The target is a calcium/calmodulin-dependent protein kinase II association-domain domain-containing protein from Planctomycetota.

Target sequence, possibly one domain of the full protein: MPDSRNHETEIIELTRQLVESIVHSDWETYTQLCSEDLTAYEPEANGHLVKGMAFHKHYFDMQNASPYANATTTLSSPSVRMMGEKAAVIAYVRLTQRVGSDNKSTTSSTQETRVWQQIDDVWKHVHFHRT

Starting binder, a 73-residue minibinder and the first parent sequence: NELSEKEVELMNKNAGREIAPNVKVIHAQQESDDRFLVIFAQYDPETGKYRYEAVIMTRKEFRELLKEVLAAQ

The two are predicted to dock like this:
Amino acid sequence: MPDSRNHETEIIELTRQLVESIVHSDWETYTQLCSEDLTAYEPEANGHLVKGMAFHKHYFDMQNASPYANATTTLSSPSVRMMGEKAAVIAYVRLTQRVGSDNKSTTSSTQETRVWQQIDDVWKHVHFHRT
Amino acid sequence: NELSEKEVELMNKNAGREIAPNVKVIHAQQESDDRFLVIFAQYDPETGKYRYEAVIMTRKEFRELLKEVLAAQ
């Protein structure tokens, strides 16, 4: 039986890959990591639970015009809770550092909770809440 | 219902078309038989930012909006 710490490391790495895909506008990787039935709470949805991938495509398209396309992200204080061997919740603060053309850096932070589920032996991102 | 699922899929496939100056649908989903959630984005060129509005509409209103989106370029 794999150690639960090994599973937690796997979930952290998957979440890192997911967040990197967001920061770098890598829609192909993002959709590969996500369930088609992804649900999410995001501030831009004015308190409504959005379902599916369409809402998130807008965000990726918007980022492609950003002068801060080269950003660095950090998952701060990640906490993983395994729920059996095929599901997990991860929570963390996402820190994003951007350096503009004027060499000034900005740091933004969001609190995120994401749910991962193994579907047909593949881990999929199935839900998140971002504030 | 299968017809509603296809109409929502068609709306989402055509998301991003401007239906008015700087206004587009970015997301649609069905909440119940006669309740559809649609999220609009409005771009403000002076600030370079989007504003978002979520609207619950009836099936009839949703179909009229879908016609408008499909007619947009």

Everything below, structures and effects alike, is the output of a structure prediction model; binding has not been measured.

The first variant carries two substitutions in the binder, I26->E and A54->L. Together they are predicted to destabilize the complex by a wide margin, so the parent sequence stays as it is. I26, on the first strand, packs against the target's helix residues F55 and H58. Binder A54, on the third strand, only grazes the target's A45, N46 and H48. The model no longer places the variant confidently, so there are no new contacts to compare. Putting a charge where I26 makes nonpolar contact is a likely problem, but the pair does not show how much each substitution contributes.

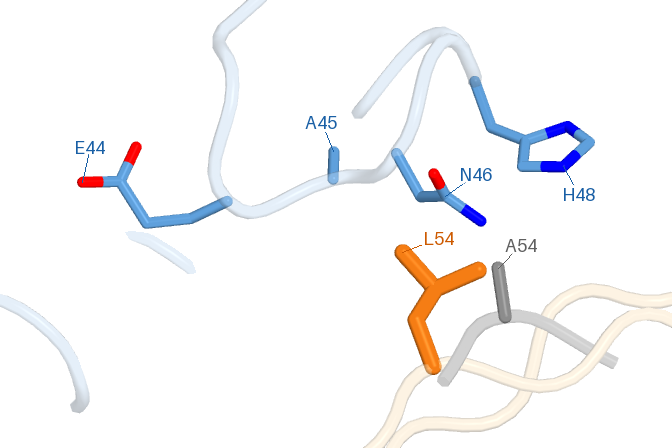
Close-up of A54->L in the binder, with the old side chain gray, the new one orange and the target's E44, A45, N46 and H48 blue. Each close-up shows one of several predicted models, with close polar atoms joined by dashes; some don't hold up in repeat predictions, and the text doesn't count them.

Q29->E changes a residue on the binder's first strand. This variant is predicted to bind much more weakly, and the parent sequence is kept. The Q29 side chain hydrogen-bonds to the target's backbone at L49 and K51, in a loop, and also packs against K51. With glutamate the model finds no dependable placement. The new side chain is almost the same size but negatively charged, so the loss probably comes from replacing a neutral amide with a charge, even with the target's K51 close by.

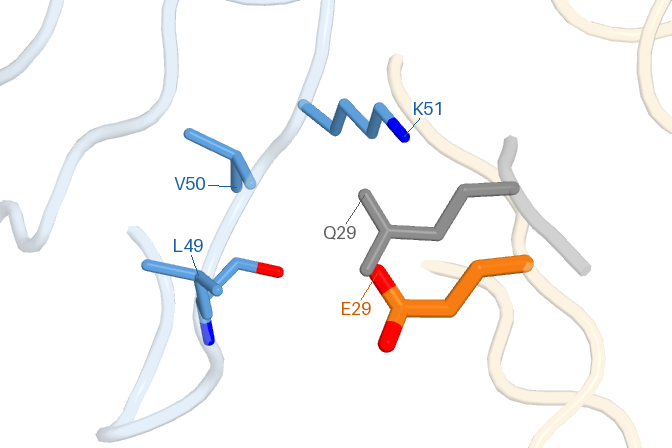
Close-up of Q29->E in the binder, with the target's L49, V50 and K51.

A54->M tests a different long side chain at binder position 54, this time alone. The variant underperforms the parent sequence in silico, a plain loss though not among the largest, and it is not carried forward. Alanine makes only slight contact with the target's A45, N46 and H48, and the methionine version has no reliable pose. A plausible reading is that there is little spare room here for a bulkier side chain.

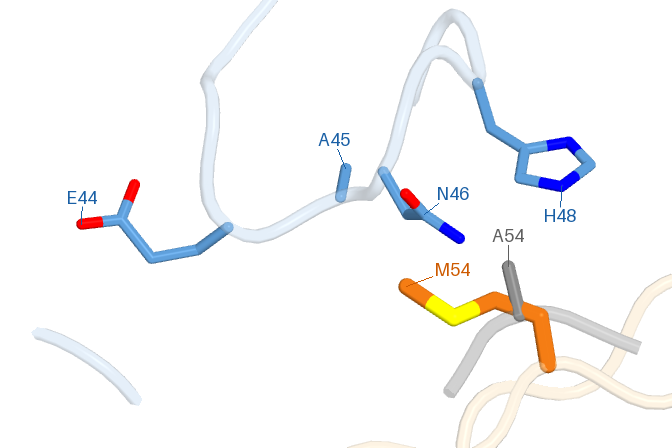
Close-up of A54->M in the binder, with the target's E44, A45, N46 and H48.

Q29->V returns to the first strand with a nonpolar side chain. It is predicted to impair binding severely, leaving the parent sequence in place. Valine cannot make the side-chain hydrogen bonds that Q29 gives to the target's backbone at L49 and K51, and that is the likely cause. The variant's own pose is too uncertain to show what replaces them.

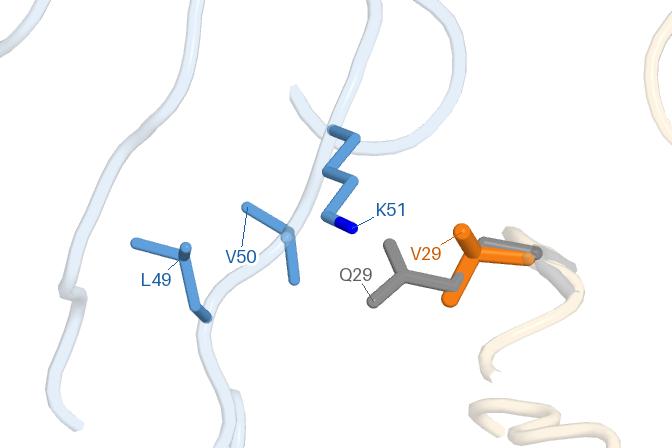
Close-up of Q29->V in the binder, laid onto the parent sequence's pose, with the target's L49, V50 and K51.

Y52->W swaps one aromatic residue for a larger one on the binder's third strand. The complex is predicted to be less stable, by a clear but not extreme amount, and the parent sequence does not change. Y52 packs against the target's E44 and H58, its side chain hydrogen-bonds to H58, and its backbone hydrogen-bonds to N46. None of this can be traced in the variant, which lacks a confident placement. Tryptophan's extra bulk may be hard to fit at this spot.

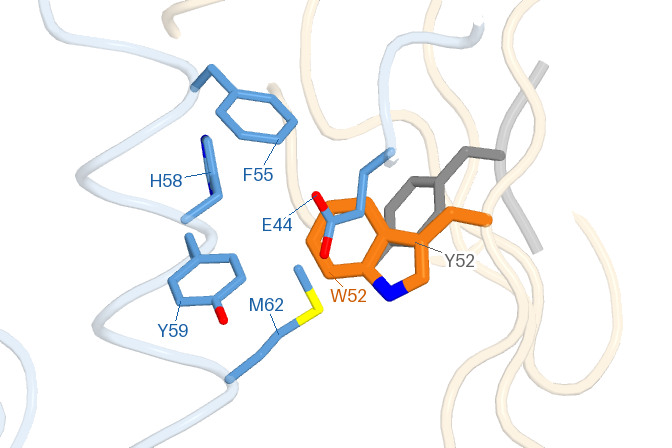
Close-up of Y52->W in the binder, with the target's E44, F55, H58, Y59 and M62.

The next variant combines I39->F, on the second strand, with Y52->H, on the third. It is predicted to bind more tightly than the parent sequence and becomes the new parent sequence. I39 packs against the target's A45 and F55; F39 keeps both and adds H48 and V50. H52 keeps a side-chain hydrogen bond to H58 but gives up the contacts with E44 and N46, packing instead against Y59 and M62. I26 also loses its contact with F55. The larger aromatic ring at position 39 probably helps by covering more nonpolar surface, though this variant alone cannot divide the gain between the two substitutions.

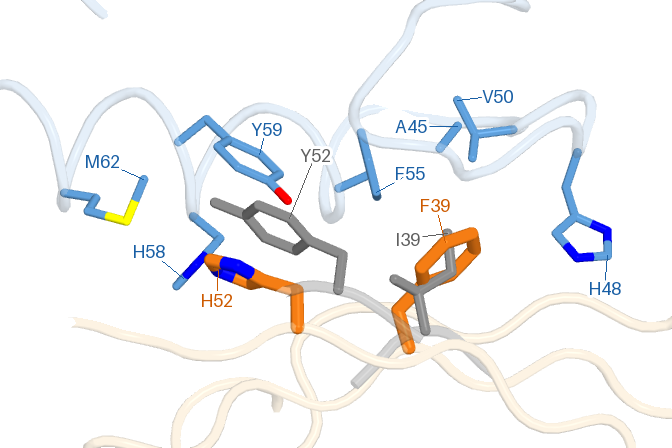
Close-up of I39->F and Y52->H in the binder, with the target's A45, H48, V50, F55, H58, Y59 and M62.

H27->Q replaces a polar aromatic residue on the first strand with a polar one that has no ring. The predicted stability of the complex is essentially unchanged, and the substitution is not kept. In the parent sequence, the H27 side chain hydrogen-bonds to the target's backbone at K51 and F55 and packs against V50 and F55. Q27 keeps both hydrogen bonds, adds one to the backbone of the target's A54, and packs against A54 and F55. Nearby, I26 regains F55 and H52 regains E44 and N46, while Q29 loses V50 and H52 loses Y59. Either polar side chain seems able to serve here, which may be why the exchange comes out even.

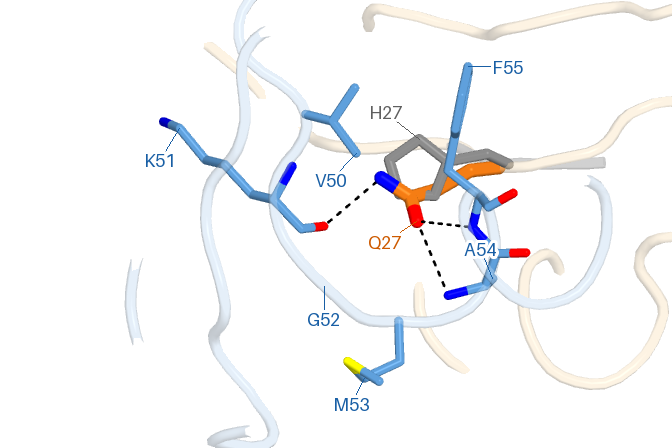
Close-up of H27->Q in the binder, with the target's V50, K51, G52, M53, A54 and F55.

Q29->Y places a large aromatic side chain at the first-strand position already tried with glutamate and valine. The variant is predicted to bind far more weakly, and the parent sequence stands. Q29 still hydrogen-bonds to the target's backbone at L49 and K51 and now packs against V50. Tyrosine is polar at its tip but much bulkier, and the model cannot settle it at the site. Size is the probable obstacle.

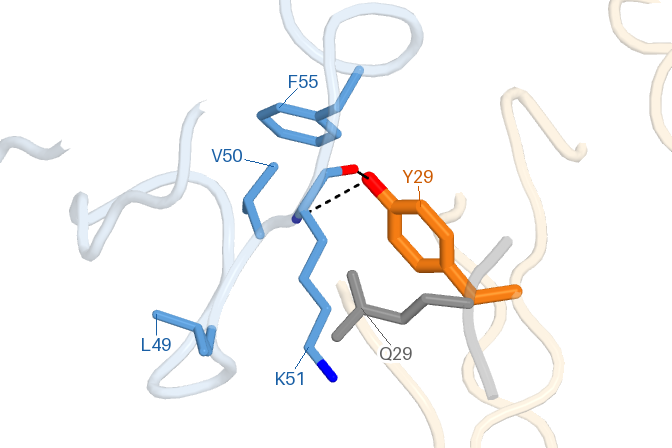
Close-up of Q29->Y in the binder, with the target's L49, V50, K51 and F55.

K24->E and A41->P are made together, on the binder's first and second strands. The pair is predicted to destabilize the complex strongly, and neither substitution is retained. K24 and A41 each touch the target's H58 only lightly, so lost contacts are a poor explanation for so large an effect. Proline often disrupts strands, which may matter more, but the charge reversal at position 24 cannot be ruled out, and the variant has no confident pose to examine.

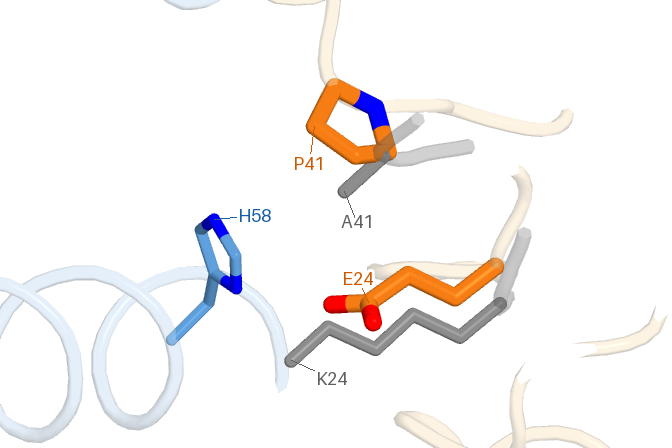
Close-up of K24->E and A41->P in the binder, with the target's H58.

F39->I restores the original isoleucine on the second strand while leaving H52 in place. It greatly underperforms the parent sequence in silico, so F39 stays. The isoleucine still packs against the target's A45 and F55 but loses H48 and V50. Small gains elsewhere, from I26 to F55, H52 to E44 and I56 to H48, do not make up for this, and H52 loses Y59. This comparison isolates position 39: with H52 present, the larger aromatic side chain is strongly preferred, probably for its wider nonpolar contact.

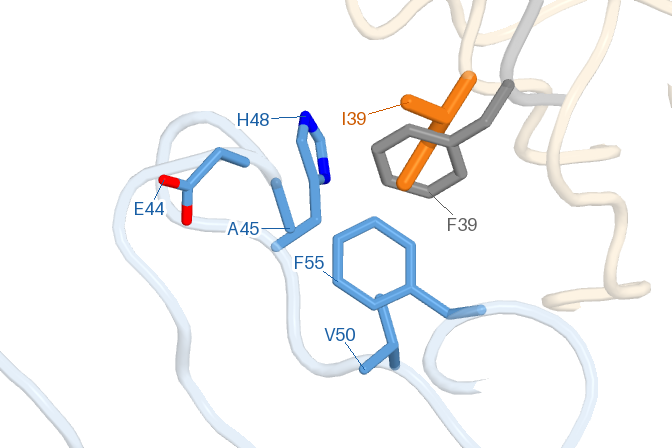
Close-up of F39->I in the binder, with the target's E44, A45, H48, V50 and F55.

A15->L enlarges a nonpolar residue in the loop after the binder's first helix. The variant is predicted to improve binding and becomes the parent sequence. A15 has no lasting contact with the target, and L15 only brushes the target's A54. So slight a touch hardly accounts for the gain; added nonpolar bulk may help, but the contacts do not settle the matter.

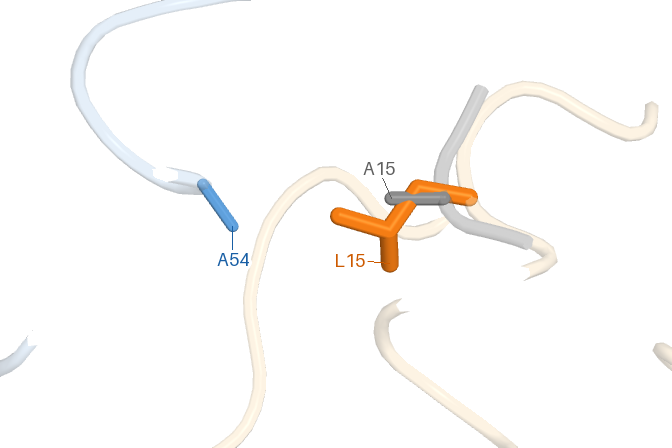
Close-up of A15->L in the binder, with the target's A54.

L37->I exchanges two nonpolar side chains of equal size on the second strand. The result is a predicted loss of binding, plain rather than large, and L37 is retained. Both residues pack against the target's H48, so the listed contacts do not explain the difference. The two differ in where the side chain branches, and shape may therefore matter here.

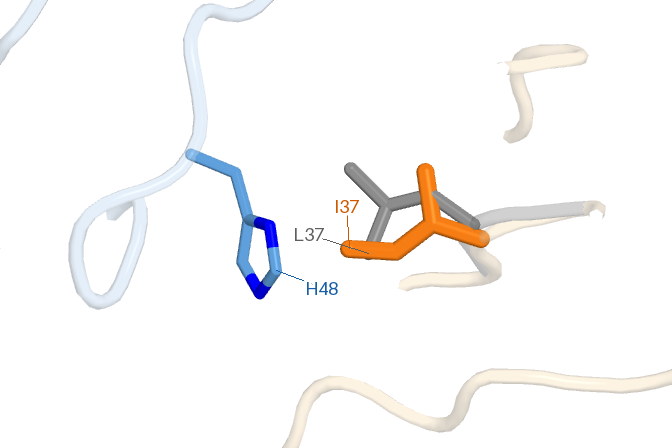
Close-up of L37->I in the binder, with the target's H48.

E9->A removes a negative charge from the binder's first helix. Predicted binding is about the same, and the parent sequence is left alone. Neither glutamate nor alanine has a steady contact with the target, which fits the lack of effect.

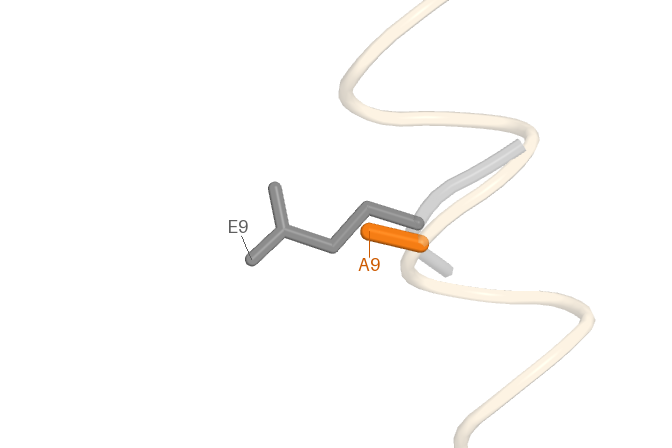
Close-up of E9->A in the binder, with no target residue close enough to be drawn.

F39->I is tried again, now with L15 in the parent sequence. It is once more predicted to destabilize the complex by a large margin, and F39 remains. As before, I39 keeps the target's A45 and F55 but not H48 or V50. H52 gains E44 yet loses Y59 and M62, while I26 and H27 pick up F55 and V50. The preference for the bigger aromatic side chain thus holds in both backgrounds.

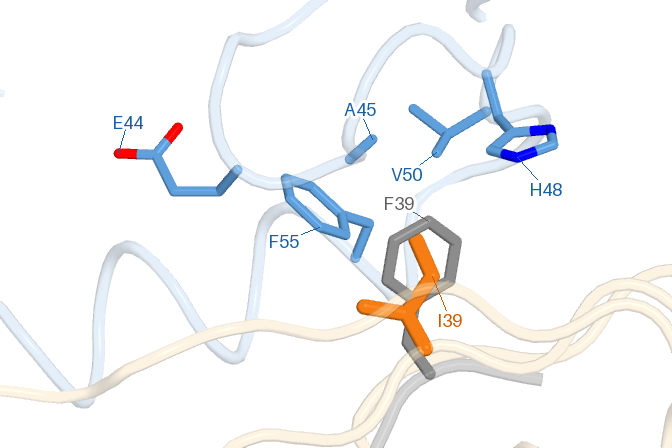
Close-up of F39->I in the binder, with the target's E44, A45, H48, V50 and F55.

K6->R exchanges one positively charged residue for another on the first helix. The model predicts no meaningful change in binding, so K6 stays. Neither side chain holds a steady contact with the target, and the charge is preserved, so a neutral result is unsurprising.

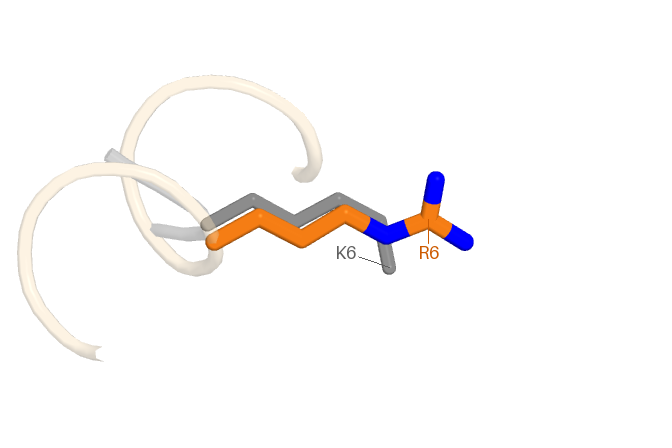
Close-up of K6->R in the binder, with no target residue close enough to be drawn.

N12->L replaces a polar side chain with a nonpolar one, also on the first helix. The variant outperforms the parent sequence in silico and takes its place. Before and after, residue 12 makes only marginal contact with the target's A54, and H27 even loses its hydrogen bond to the backbone of F55. A nonpolar residue may suit the surroundings of this alanine better, but the contacts do not explain the improvement.

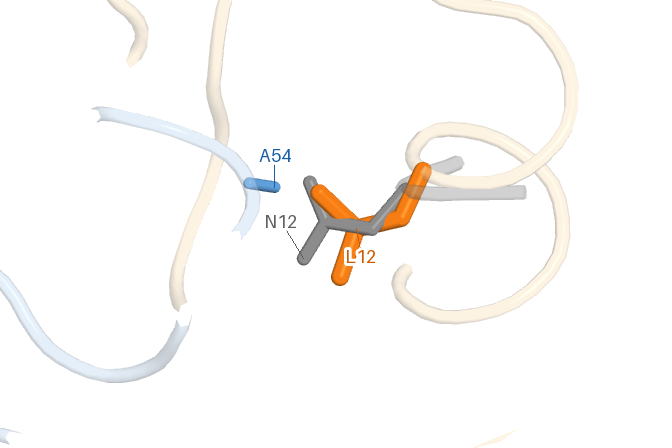
Close-up of N12->L in the binder, with the target's A54.

The best design overall carries N12->L, A15->L, I39->F and Y52->H, and is predicted to bind far more tightly than the starting binder: NELSEKEVELMLKNLGREIAPNVKVIHAQQESDDRFLVFFAQYDPETGKYRHEAVIMTRKEFRELLKEVLAAQ

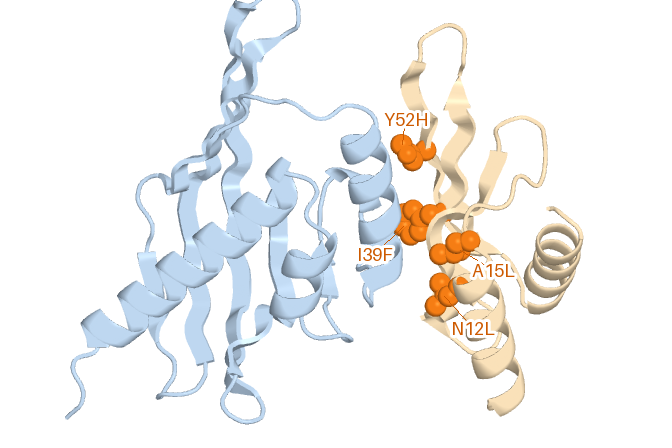
The whole final complex, with the target pale blue, the binder pale orange and the side chains that differ from the starting binder shown as orange spheres.

The predictions favor a binder that lays its three strands against the target's 48-51 loop and the helix residues around A45, F55, H58, Y59 and M62. Position 39 calls for a large aromatic side chain: phenylalanine reaches A45, H48, V50 and F55 together, and isoleucine loses heavily in both tests. Position 29 calls for glutamine, whose neutral side chain hydrogen-bonds to the loop's backbone; a charged, a nonpolar and a bulky aromatic replacement all fail badly in the model.

At position 52, histidine is part of a favorable pair and keeps a hydrogen bond to H58, but its own share is untested; tryptophan is best avoided. Position 37 favors leucine over isoleucine, against H48. Position 27 accepts histidine or glutamine. I26 and Y50 also pack against the helices, though neither has been tested alone. Near the target's A54, leucine is favored at positions 12 and 15, for reasons the contacts leave open.

Among things to avoid, methionine at binder position 54 is unfavorable, and leucine there is suspect, having been tried only alongside I26->E. The K24->E and A41->P pair is also best left out, with the blame unassigned. Positions 6 and 9, away from the target, offer little to gain from the changes tried.